The target was the SSB domain of single-stranded DNA-binding protein 2 from Streptomyces coelicolor: MAGETVITVVGNLVDDPELRFTPSGAAVAKFRVASTPRTFDRQTNEWKDGESLFLTCSVWRQAAENVAESLQRGMRVIVQGRLKQRSYEDREGVKRTVYELDVDEVGASL

The starting binder was a nanobody, numbered here sequentially rather than by an antibody scheme: EVQLVESGGRLVRTGGSLRLSCAASGLTSGNYLDSWFRQAPGKEREVVADIVGPAGEIWHADFVKGRFTISRDNAKNTVYLQMNSLKPEDTAVYYCARAFAIWPDEGVHWGQGTQVTVSS

The site lay across the target's strands and adjoining loops. It offered the aromatic ring of W60, a short stretch from T22 to S24, and several basic side chains, including R20, K30, R61 and R86. All three CDRs of the binder took part, along with some of its framework. Every structure and binding outcome here was computed, not measured. Each design was made from, and compared with, the best one so far, called the parent.

Judged against the starting parent, W103->Y in CDR3 conferred no appreciable change in predicted binding. Tryptophan and tyrosine each only grazed target K30, so one peripheral ring apparently served as well as another. The parent was kept.

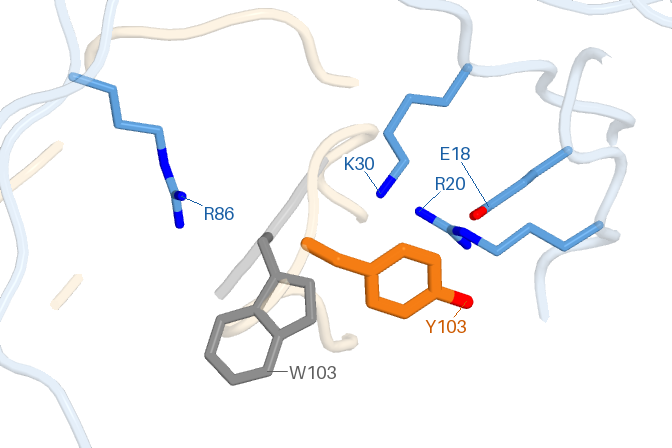
W103->Y beside target E18, R20, K30 and R86, with the old side chain gray, the new one orange and target residues blue. Each close-up shows one of several predicted models, with close polar atoms joined by dashes; some don't hold up in repeat predictions, and the text doesn't count them.

The L33->W design was expected to bind more weakly than the parent. The CDR1 leucine had rested against target W60, whereas the tryptophan design could not be placed reliably on the target. The larger ring may have lacked room, and it was set aside.

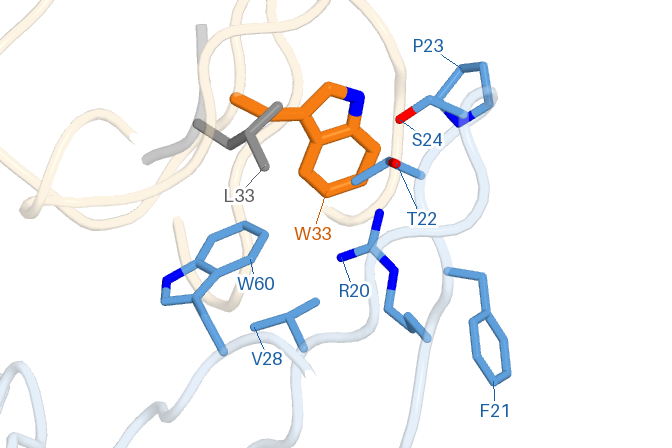
L33->W with target R20 through S24, V28 and W60.

L33->A merited a look, because it improved predicted binding. Alanine still reached target W60, and new packing appeared between binder D50 and target S24, binder P54 and target D102, and binder W110 and target P23. Binder N74 left target M1, and binder F100 lost its backbone hydrogen bond to target R20. A smaller side chain plausibly let the surrounding surfaces settle closer. This design became the parent.

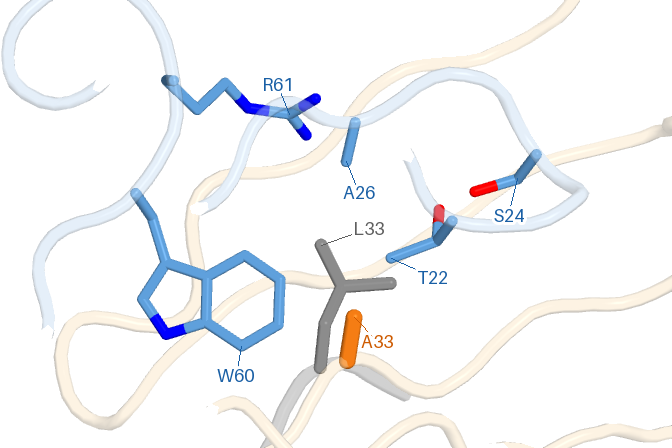
L33->A with target T22, S24, A26, W60 and R61.

With S29->Q + A33->I, the modelled interaction suffered. Binder position 29 only brushed target Q85 and R86 with either side chain. Isoleucine still lay against target W60, but the recently gained packing of binder D50 and W110 disappeared, as did the backbone hydrogen bond from binder I102 to target R86. Renewed bulk at position 33 was a likely cause, although the two substitutions were not separated. Neither was retained.

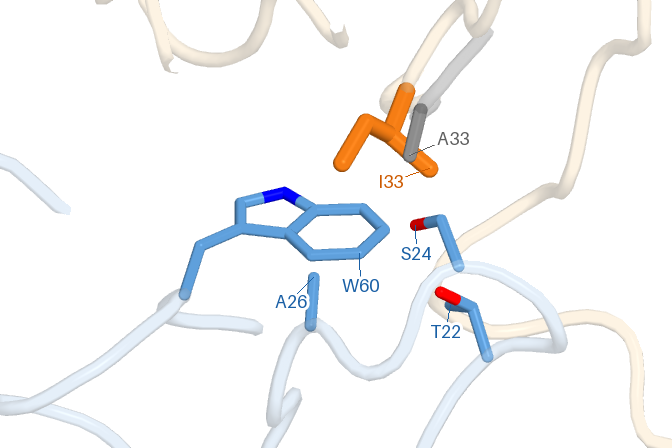
A33->I with target T22, S24, A26 and W60.

On this prediction, D50->L + E57->D in CDR2 would have made binding far weaker. In the parent, both acids formed salt bridges with target R61, and binder D50 also hydrogen-bonded to target S24. Leucine removed one charge and aspartate shortened the reach of the other. No dependable binding geometry emerged, leaving the share of each unknown, and the pair was dropped.

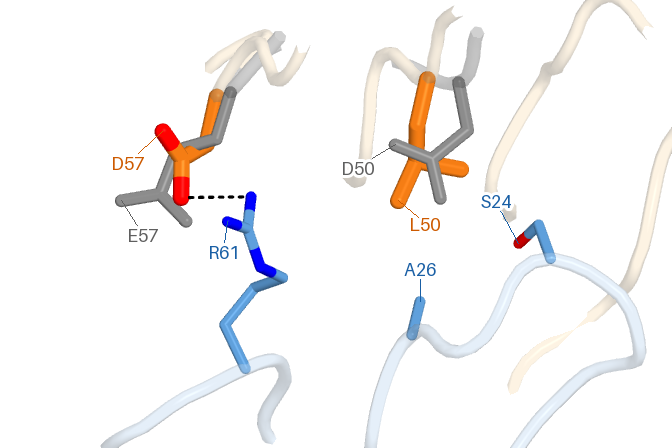
D50->L + E57->D with target S24, A26 and R61.

Relative to the parent, E106->V in CDR3 left computed binding about the same. The glutamate had packed against target R91 and formed a salt bridge with it, while valine merely skimmed target R20. Contacts from binder L27 and I102 to target R86 also lapsed. These interactions seemingly added little net benefit, and the parent stood.

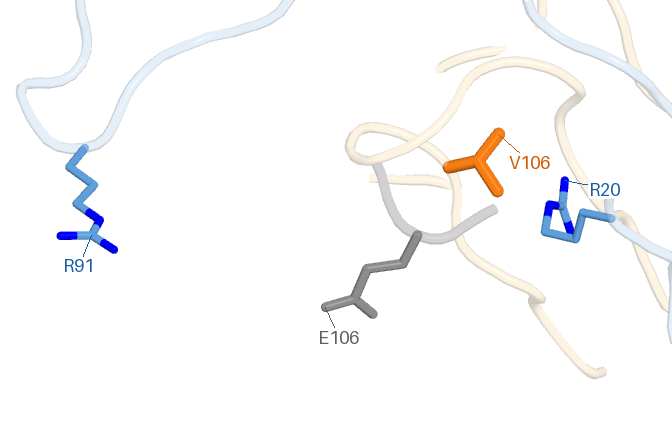
E106->V with target R20 and R91.

The V52->Q + I102->K design was predicted to bind far more weakly, and its position on the target was uncertain. Binder V52 had packed against target W60 and R61, and binder I102 against target K30, T56, S58 and E100. Both substitutions put polar groups where hydrocarbon had fitted, and the lysine may also have been repelled by target K30. Either could have been responsible, and both were discarded.

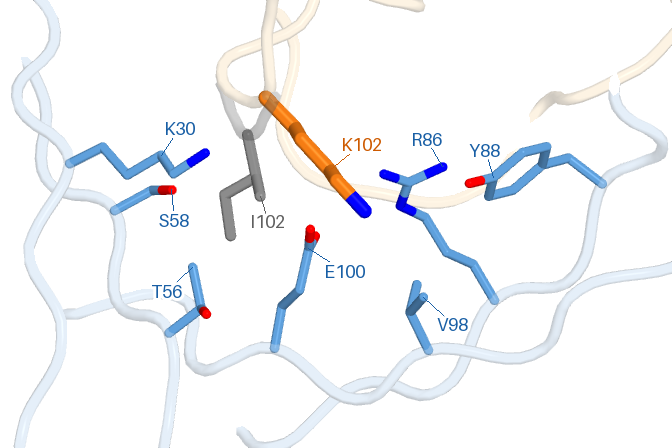
I102->K with target K30, T56, S58, R86, Y88, V98 and E100.

V52->Y + E57->Q was notable because it greatly impaired predicted binding. Tyrosine kept the packing on target W60 and R61 and added a hydrogen bond to the arginine, which binder W59 now touched too. Glutamine, however, made no lasting contact where the glutamate had supplied a salt bridge and a backbone hydrogen bond, and binder D50 no longer packed against target S24. The lost charge, the added bulk or both presumably outweighed the gains, so the parent remained.

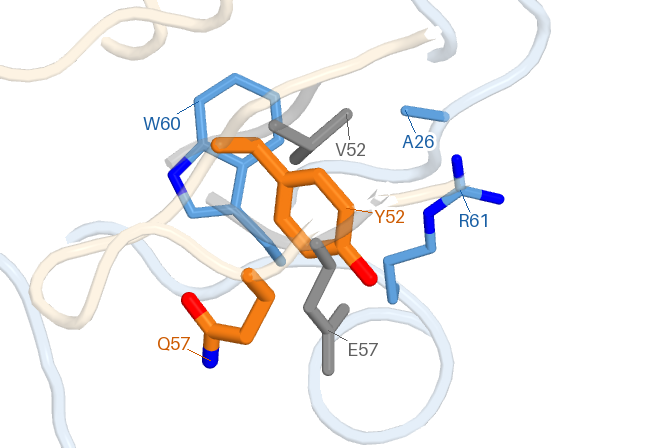
V52->Y + E57->Q with target A26, W60 and R61.

With I102->P + W103->Q, the computed interaction benefited. Proline kept only target K30 among the isoleucine's partners, and binder L27 parted from target R86. In exchange, glutamine packed against target R20, which tryptophan had scarcely reached, and binder P104 settled onto target R20, F21 and T22. Proline restricts the backbone, so the pair may have favored a better-fitting CDR3 shape, though neither substitution could be credited alone. Both passed into the new parent.

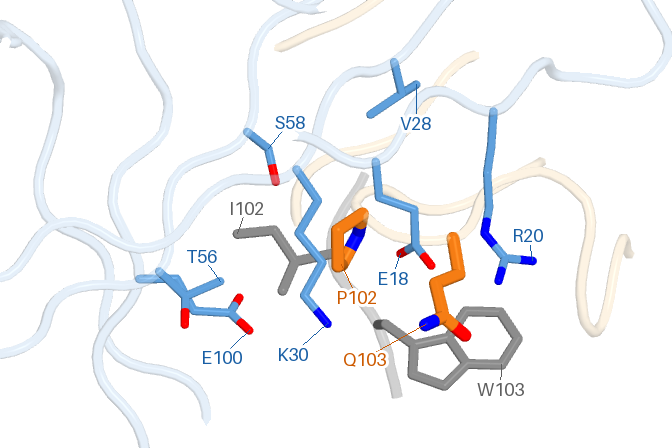
I102->P + W103->Q with target E18, R20, V28, K30, T56, S58 and E100.

P54->A in CDR2 made binding stronger, according to the prediction. Proline had packed against target R82 and D102. Alanine stayed against the arginine and made backbone hydrogen bonds to both, perhaps because replacing proline freed an amide NH and relaxed the loop. Binder F100 gained packing on target R86, while binder N31 lost a hydrogen bond to target D102. The substitution was carried forward.

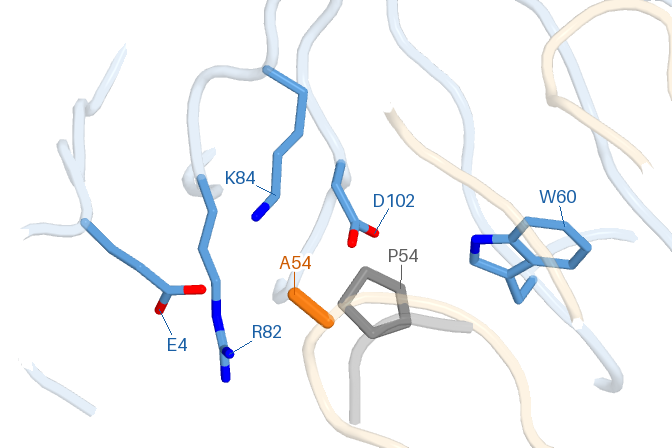
P54->A with target E4, W60, R82, K84 and D102.

Judged against this parent, D50->K conferred greatly diminished predicted binding. The aspartate had engaged target S24 and R61, and with lysine no trustworthy complex was obtained. A positive charge beside the arginine was probably repulsive. Aspartate was kept.

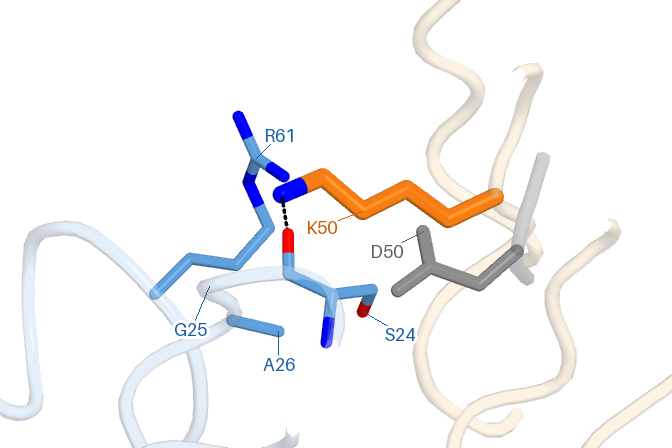
D50->K with target S24, G25, A26 and R61.

The F100->N design was expected to show weaker binding than the parent. The CDR3 phenylalanine had lain against target R86, as aromatic rings often do with arginine, whereas asparagine found no stable partner. A new hydrogen bond from binder Q103 to target R20 apparently did not compensate, and the ring stayed.

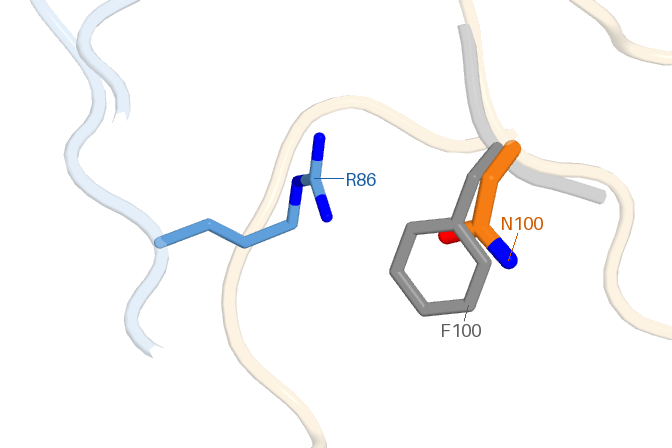
F100->N with target R86.

S35->N deserved attention because it impaired modelled binding. Serine, at the end of CDR1, had hardly met target S24, while asparagine hydrogen-bonded to it. The contacts did not explain the decline, and the substitution was not adopted.

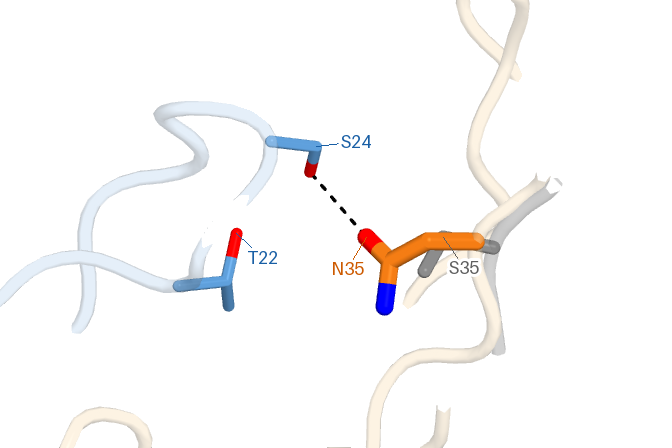
S35->N with target T22 and S24.

With I58->Y in CDR2, the predicted interaction was essentially unaffected. Both side chains stayed at the fringe of target R61, suggesting that the position lay outside the working interface. The parent was unchanged.

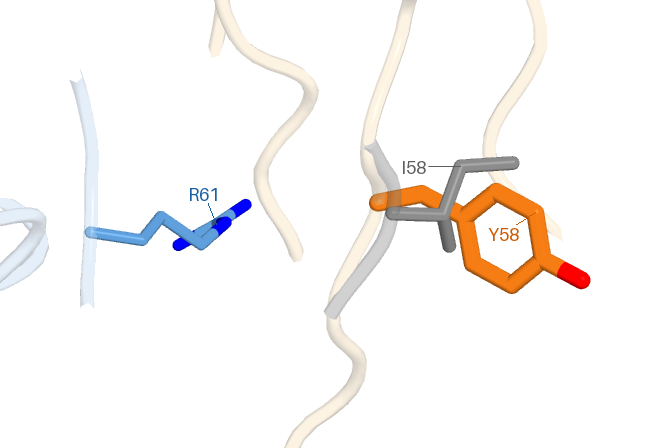
I58->Y with target R61.

On this prediction, D105->L in CDR3 would have made binding weaker. Leucine packed against target T22 and P23, but the aspartate's salt bridge to target R20 was gone, along with the packing of binder Q103 on that arginine. Charge pairing seemed worth more here than added nonpolar contact, and aspartate was retained.

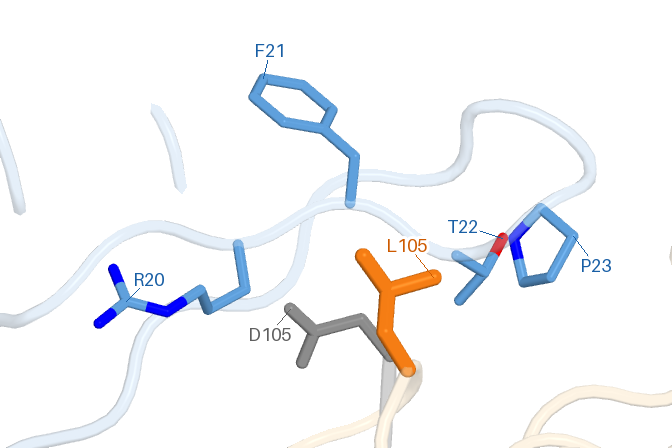
D105->L with target R20, F21, T22 and P23.

Compared with the parent, D50->F conferred little change in computed binding. Phenylalanine gave up the aspartate's hydrogen bond and salt bridge but packed across target S24, A26 and R61. Binder S35 gained a hydrogen bond to target S24, and binder E57 lost its backbone hydrogen bond to target R61. Aromatic packing could apparently stand in for the acid, though without displacing the parent.

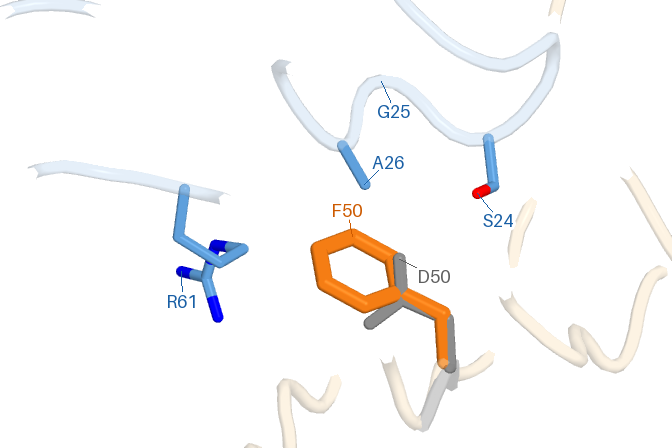
D50->F with target S24, G25, A26 and R61.

The best design overall carried L33->A + P54->A + I102->P + W103->Q. It was predicted to bind far better than the start, through a confidently modelled interface: EVQLVESGGRLVRTGGSLRLSCAASGLTSGNYADSWFRQAPGKEREVVADIVGAAGEIWHADFVKGRFTISRDNAKNTVYLQMNSLKPEDTAVYYCARAFAPQPDEGVHWGQGTQVTVSS

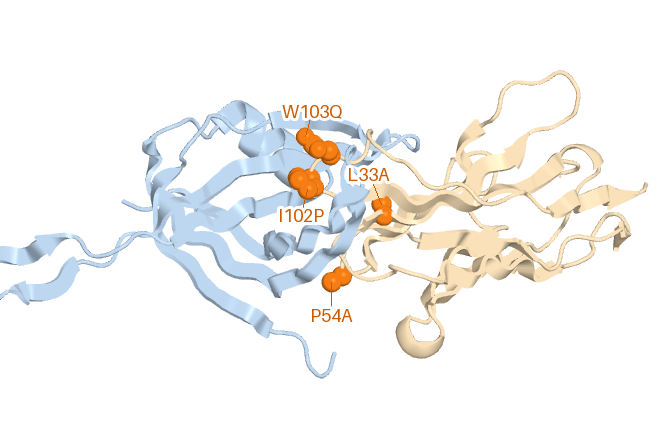
The final complex, with the target pale blue, the binder pale orange and the side chains that differ from the start as orange spheres.

The predictions favored a binder that met target W60 with compact nonpolar side chains, namely its own A33, V52 and A101, while its framework F37 and V47 covered the target's P23–S24 loop. At target R61 they favored binder E57 together with aspartate, or about equally phenylalanine, at position 50. Alanine was preferred to proline at binder position 54, where the backbone could bond to target R82 and D102. In CDR3, the favored arrangement set binder F100 against target R86, laid binder P102, Q103 and P104 across target K30 and R20 through T22, and paired an acid at binder position 105 with target R20.

They disfavored bulk at binder position 33, lysine at 50, asparagine at 35 or 100, and leucine at 105. Every design that replaced binder V52 or E57 fared far worse, although each carried a second substitution. The changes tried at binder positions 58 and 106 mattered little, and an extra hydrogen bond was not by itself a sign of stronger predicted binding.